Side-chain swaps in a minibinder against a DUF2018 protein

The target is a DUF2018 domain-containing protein.

Target sequence: MITFNFDKEYTTTPYARNEEHDKEKNGKDFEENYLSKWINEKREVLIKVDNLELPFSDSFVDASFCKLIRQDKELFNKYIKIDDKTEDEKDLLNTIKEVLARQ

Starting binder sequence: MTRKEQLLENLKKAAELLLEAAEEYGSEELRDAGETARDVYNEVAAKPDEPTPRRTIEKLIKVADVADMLTNAGSKVPNLDKIAAAIFRFLMQ

A model of the two together, with the target as the first chain:
């Protein structure tokens, strides 16, 4: 199982859905190049979030985590684990739940 | 005009666009978003040399999310892309 620190290895400002508002670090990019890649490679990953400058937006989460959960929740949960120790991790988990409920 | 003043003026315009759309479409969600953006504008403009509090930043992220989620859903409301862009640029200054 690989440990991935989101705020150190990707971004501290996960606000943009896609490249329209952030060319490099956005929800579409994270889904395509990190989450889907790990799932396709059958790589188990623990995601940690320690210290964000901006909280996860609904838009980022909708385009990344929630997109894959809607496609196949069991497959997502088999490979992707989100820790639940820090406030930013708890906020991410709650945001995922809220965004999925609005669909 | 300084960069901060320009970003703040664009935030004011974003709030006005939201409130206009709220009236045109009869949308409570757009009205709540527009009032929130306006209140943030007034708060920041009154204290231009102070950092924006985290709670105020969180309010703006939610306003931008309204515009983005409507755009993603195919809404016909005009200027949603400009509204989201103005808010995100303010946040990333």
């Amino acid at each position: 199982m690989i440990t991935f620190n989101f705020d150190k290895e990707y971004t501290t400002t996960p606000y943009a859905r896609n490249e329209e508002h952030d060319k490099e670090k956005n929800g579409k990019d994270f889904e395509e190049n990190y989450l889907s890649k790990w799932i396709n490679e059958k790589r188990e990953v623990l995601i940690k979030v320690d210290n964000l400058e901006l909280p996860f937006s609904d838009s980022f989460v909708d385009a990344s985590f929630c997109k894959l959960i809607r496609q196949d929740k069991e497959l997502f949960n088999k490979y992707i684990k989100i820790d639940d120790k820090t406030e930013d991790e708890k906020d991410l988990l709650n945001t995922i739940k809220e965004v999925l409920a609005r669909q | 005009m300084t960069r901060k003043e320009q970003l703040l003026e664009n935030l004011k315009k974003a709030a006005e666009l939201l409130l206009e759309a709220a009236e045109e479409y009869g949308s409570e969600e757009l009205r709540d978003a527009g009032e929130t953006a306006r209140d943030v504008y007034n708060e920041v403009a009154a204290k231009p040399d102070e950092p924006t509090p985290r709670r105020t930043i969180e309010k703006l992220i939610k306003v931008a999310d309204v515009a983005d989620m409507l755009t993603n859903a195919g809404s016909k409301v005009p200027n949603l892309d400009k509204i989201a862009a103005a808010i995100f640029r303010f946040l990333m200054q």

Every structure here is predicted, and every verdict on binding is computed from those models rather than measured.

1. Q: The starting binder is our first baseline. Its Arg54, on helix 3, grazes target Leu52, Pro55 and Asp88, while its Met92, on helix 4, rests against target Thr13 and Tyr15. What happens with Arg54→Val/Met92→Ser? A: The design scores far below the baseline, and both swaps are dropped. The prediction cannot place the binder with confidence. Shortening both long side chains may remove useful contact, but we cannot divide the blame between them.

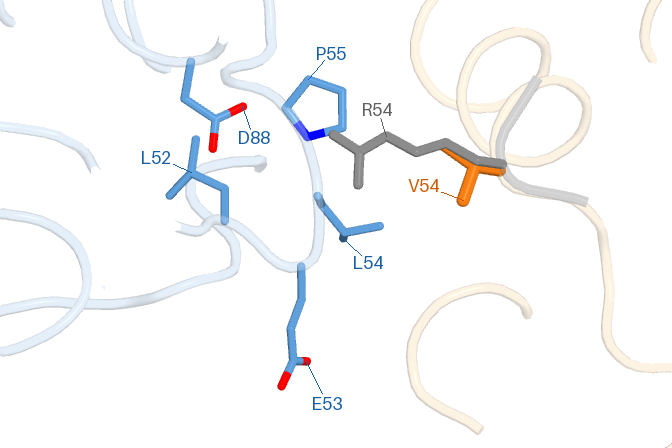
Binder Arg54→Val, laid onto the earlier pose, with the old side chain gray, the new one orange, and target Leu52, Glu53, Leu54, Pro55 and Asp88 blue. Here and below, any dashes link polar atoms that lie close in one sampled model; some don't hold up in repeat predictions, and the text doesn't count them.

2. Q: Binder Asn72, on helix 3, lies against target Arg17, and binder Met92 against target Thr13 and Tyr15. How does Asn72→Ser/Met92→Glu fare? A: It ranks about level, so the baseline stays. Ser72 hydrogen-bonds to target Arg17, and Glu92 makes a backbone hydrogen bond to target Tyr15 but brings its negative charge near target Asp22. Among other shifts, binder Lys62 loses its salt bridge to target Asp58. The gains and losses plausibly cancel.

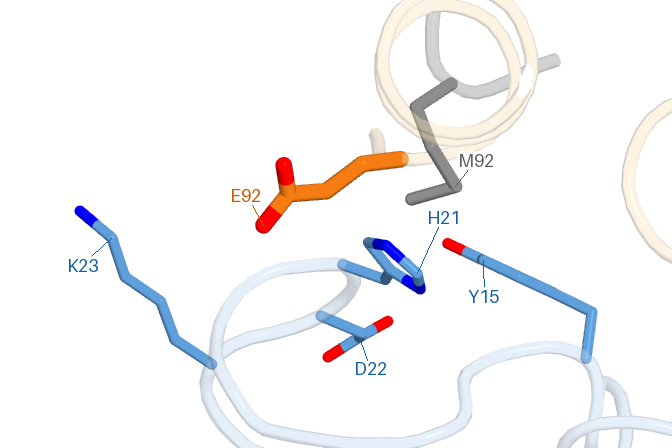
Binder Met92→Glu with target Tyr15, His21, Asp22 and Lys23, the old binder laid onto the new pose.

3. Q: Glu29, on binder helix 2, has no consistent contact with the target. What do you expect from Glu29→Tyr? A: This design comes out far behind in the prediction, with no reliable placement, and Glu29 stays. The baseline's contacts do not explain the result. The lost negative charge or the added bulk might matter, but either is a guess.

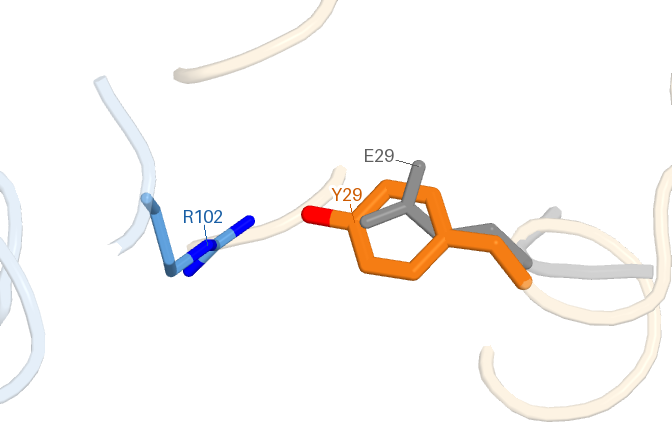
Binder Glu29→Tyr with target Arg102, the variant laid onto the earlier pose.

4. Q: Asp68, on binder helix 3, forms a salt bridge with target Arg17 and a hydrogen bond with target Ser59. Where does Asp68→Asn rank? A: Far worse than the baseline, which stands. No trustworthy model of the complex emerges. Asparagine is nearly the same size as aspartate but neutral, so this lone swap suggests that the negative charge facing target Arg17 is important.

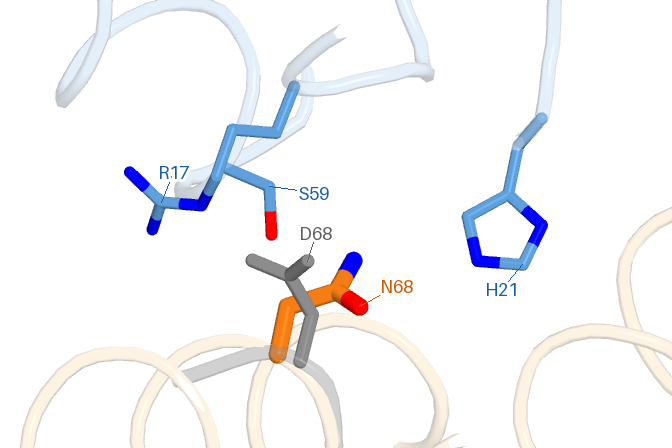
Binder Asp68→Asn with target Arg17, His21 and Ser59, the variant laid onto the earlier pose.

5. Q: Ile57, on binder helix 3, only brushes target Leu54. What does Ile57→Lys do? A: The design scores far above the baseline and replaces it. Lys57 settles against target Leu54, and neighboring binder Glu58 now meets target Pro55. Lysine carries its charge at the end of a long, flexible hydrocarbon chain, which probably reaches this nonpolar stretch of loop more easily than short, branched isoleucine does.

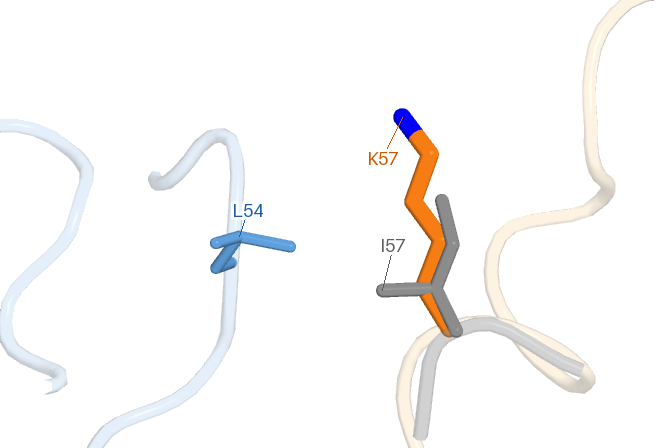
Binder Ile57→Lys with target Leu54.

6. Q: In the baseline carrying Lys57, binder Leu91 on helix 4 also leans on target Leu54. How does Leu91→Asn compare? A: It ranks far worse, so Leu91 is kept. Asn91 makes only glancing contact with target Leu54. A polar amide is likely a poor partner for that leucine, whose side chain offers no hydrogen bonds to replace those the amide makes with water.

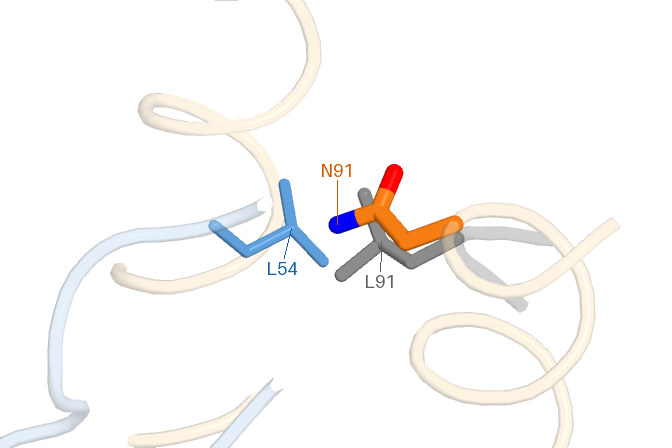
Binder Leu91→Asn with target Leu54.

7. Q: Binder Asp68 engages target Arg17 and Ser59, while binder Met92 touches target Thr13 and Tyr15. What follows from Asp68→Gln/Met92→His? A: The pair comes out far behind and is set aside. Gln68 hydrogen-bonds to target Ser59 and to the backbone of target Tyr15 and Arg17, and His92 both touches and hydrogen-bonds to target Tyr15. The salt bridge to Arg17 is gone, however. Neutral hydrogen bonds may not make up for it, although the histidine could share the blame.

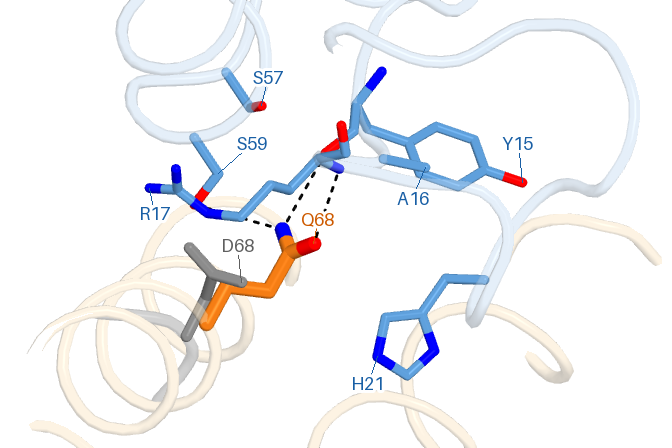
Binder Asp68→Gln with target Tyr15, Ala16, Arg17, His21, Ser57 and Ser59.

8. Q: Next to binder Asp68, the partner of target Arg17 and Ser59, binder Met69 just skims target Arg102. What about Asp68→Asn/Met69→Glu? A: The design scores far below the baseline and is not kept. Its position on the target is uncertain. Asn68 alone does similar damage in design 4, so the simplest reading is that an acid one position along cannot stand in for Asp68.

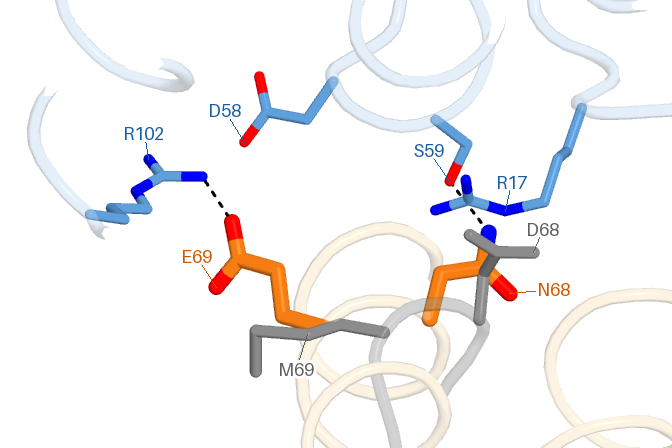
Binder Asp68→Asn/Met69→Glu with target Arg17, Asp58, Ser59 and Arg102.

9. Q: Binder Asn72 still sits against target Arg17, and binder Met92 against target Thr13 and Tyr15. Where does Asn72→Gln/Met92→Gly land? A: Far ahead in the prediction, and both swaps join Lys57 in the baseline. Gln72 keeps the contact with target Arg17, and Gly92 makes a backbone hydrogen bond to target Tyr15. Binder Ile61 gains contact with target Tyr15, and binder Met69 with target Asp58 and Asp62. Meanwhile, binder Arg54 loses a salt bridge to target Asp88, and binder Leu91 leaves target Leu54. Glycine may let the helix end fit more closely, but neither swap is tested alone. Glu92 makes a backbone bond to Tyr15 in design 2 with no overall gain, so that bond is unlikely to be the whole explanation.

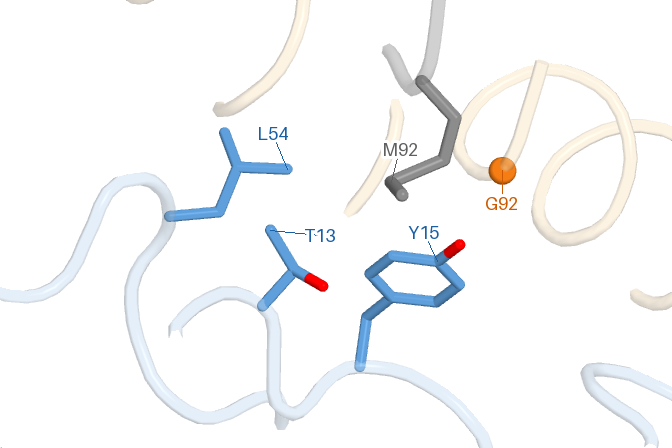
Binder Met92→Gly with target Thr13, Tyr15 and Leu54.

10. Q: Binder Gln72 lies along target Arg17, and Arg89, on binder helix 4, hydrogen-bonds to the backbone of target Glu20. How does Gln72→Ser/Arg89→Val do? A: It ranks far worse, leaving the baseline unchanged. Ser72 hydrogen-bonds to target Arg17, but Val89 scarcely reaches target Glu20 and His21. Valine's side chain cannot donate a hydrogen bond, which makes it a reasonable suspect. Yet Gln72 may be part of the previous gain, so its loss could also count.

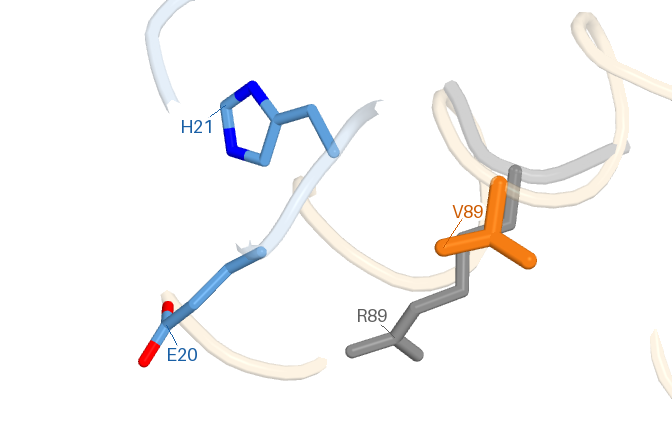
Binder Arg89→Val with target Glu20 and His21.

11. Q: Binder Arg54 now hydrogen-bonds to the backbone of target Glu53, and Ile61, further along helix 3, nestles among target Tyr15, Leu54, Pro55 and Ser57. What is your call on Arg54→Lys/Ile61→Tyr? A: The design scores far below the baseline and is discarded, with no dependable arrangement of the two proteins. Tyrosine may be too large for the space isoleucine fills, and lysine may not reproduce arginine's hydrogen bond.

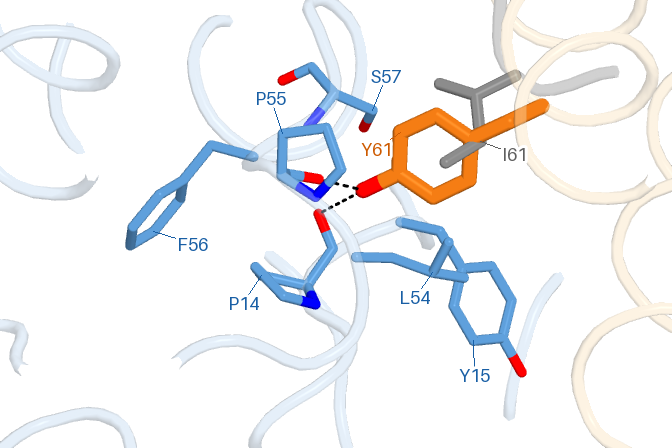
Binder Ile61→Tyr with target Pro14, Tyr15, Leu54, Pro55, Phe56 and Ser57.

12. Q: Asp65, on binder helix 3, touches target Ser57 and hydrogen-bonds to target Ser59 and the backbone of Asp58 and Ser59. It also sits near the like charge of Asp58. What does Asp65→Leu bring? A: The design falls far behind, and the baseline holds. The model finds no convincing way to seat the binder. Leucine removes the like charge, but it probably forces a bulky, nonpolar group against target atoms that need hydrogen bonds or water.

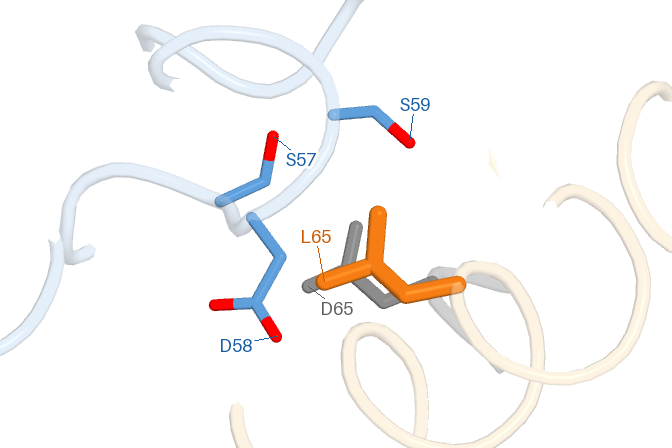
Binder Asp65→Leu with target Ser57, Asp58 and Ser59.

13. Q: Return to binder Arg54, bonded to the backbone of target Glu53, and binder Ile61, among target Tyr15, Leu54, Pro55 and Ser57. How does Arg54→Lys/Ile61→Glu rank? A: Far worse, and neither swap is carried forward. The binder adopts a different pose, in which neither new residue keeps a regular target contact. Burying a charge in a largely nonpolar patch is probably costly. Still, Lys54 appears both here and in design 11, so we cannot pin either result on position 61 alone.

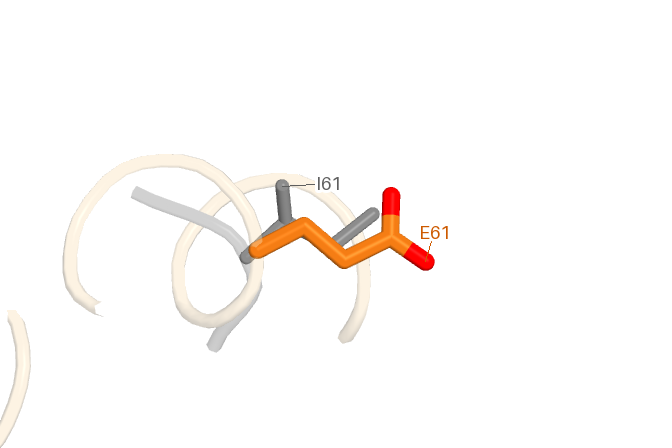
Binder Ile61→Glu, the old binder laid onto the new pose, with no target residue near enough to draw.

14. Q: Binder Arg54 reaches the backbone of target Glu53, and binder Met69 rests on target Asp58 and Asp62. What comes of Arg54→Tyr/Met69→Glu? A: This pair scores far below the baseline and is dropped. The predicted complex is too uncertain to read contacts from. Glutamate beside these target aspartates would be expected to repel them, and tyrosine may lose the backbone bond, so either swap could be responsible.

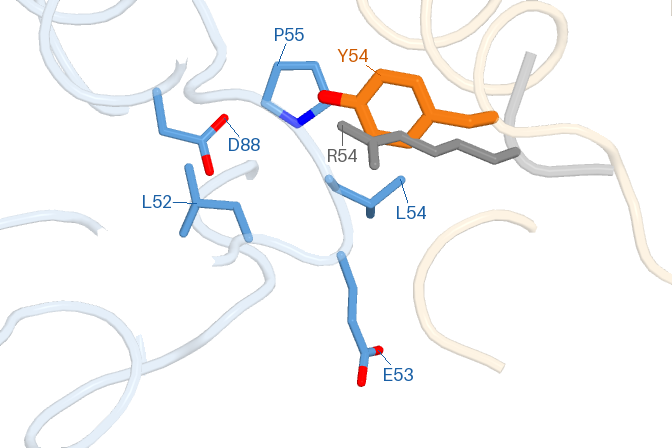
Binder Arg54→Tyr with target Leu52, Glu53, Leu54, Pro55 and Asp88.

15. Q: Leu17, on binder helix 1, has no lasting target contact, while binder Leu91 now lies against target Tyr15. What would you predict for Leu17→Glu/Leu91→Ile? A: The design comes out about even, and the baseline is retained. Glu17 likewise makes no regular contact, and Ile91 stays against target Tyr15, though binder Ile61 loses touch with target Pro55. Set beside the asparagine of design 6, this suggests that nonpolar character matters more than exact shape at position 91.

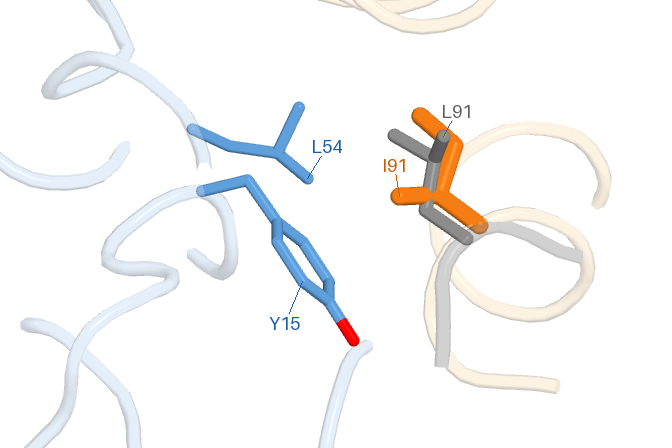
Binder Leu91→Ile with target Tyr15 and Leu54.

16. Q: On helix 3, binder Glu58 rests on target Pro55, and binder Asp65 hydrogen-bonds to target Ser59 and the backbone at Asp58 and Ser59, close to the charge of Asp58. How does Glu58→Val/Asp65→Ser fare? A: It scores above the baseline and takes its place. Val58 keeps the contact with target Pro55, while Ser65 only lightly touches target Ser57, Asp58 and Ser59. Binder Leu91 gains a backbone hydrogen bond to target Tyr15, although like charges draw together elsewhere: binder Glu29 with target Asp58, and binder Lys62 with target Arg102. Valine may suit the proline ring, and small, polar serine may ease repulsion without leucine's bulk. Their contributions cannot be separated.

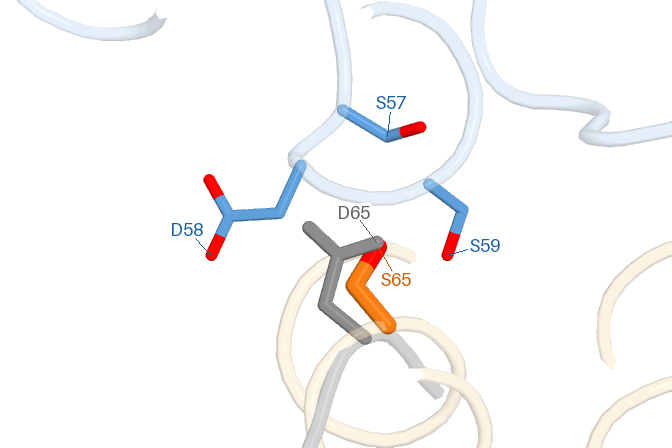
Binder Asp65→Ser with target Ser57, Asp58 and Ser59.

Design 16 is the best of the series. It carries Ile57→Lys/Glu58→Val/Asp65→Ser/Asn72→Gln/Met92→Gly, ranks far better than the start, and has a confidently predicted interface.

Final binder sequence: MTRKEQLLENLKKAAELLLEAAEEYGSEELRDAGETARDVYNEVAAKPDEPTPRRTKVKLIKVASVADMLTQAGSKVPNLDKIAAAIFRFLGQ

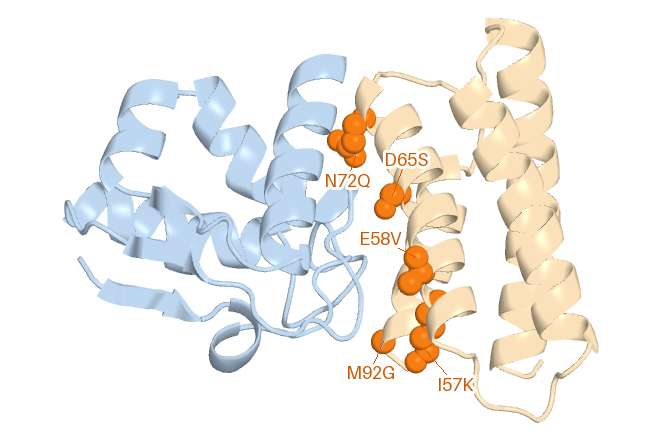
The whole final complex, with the target pale blue, the binder pale orange, and side chains that differ from the start as orange spheres.

So what does this target want from a binder? The predictions favor an interface carried by helices 3 and 4, with hydrocarbon surfaces facing target Tyr15, Leu54 and Pro55. On the binder, that means the long chain of Lys57, compact Val58 and Ile61, aromatic Phe88, and leucine or isoleucine at 91. They also favor a negative charge at binder position 68, where aspartate pairs with target Arg17 and hydrogen-bonds to target Ser59.

On the less direct evidence of paired swaps, they favor binder Gln72 together with Gly92, small, polar Ser65 together with Val58, uncharged Met69, and arginines at 54 and 89 that reach the target's backbone. They argue against neutralizing binder Asp68 or placing leucine at 65, asparagine at 91 or tyrosine at 29, and, more tentatively, against a large ring or a charge at 61 and an acid at 69.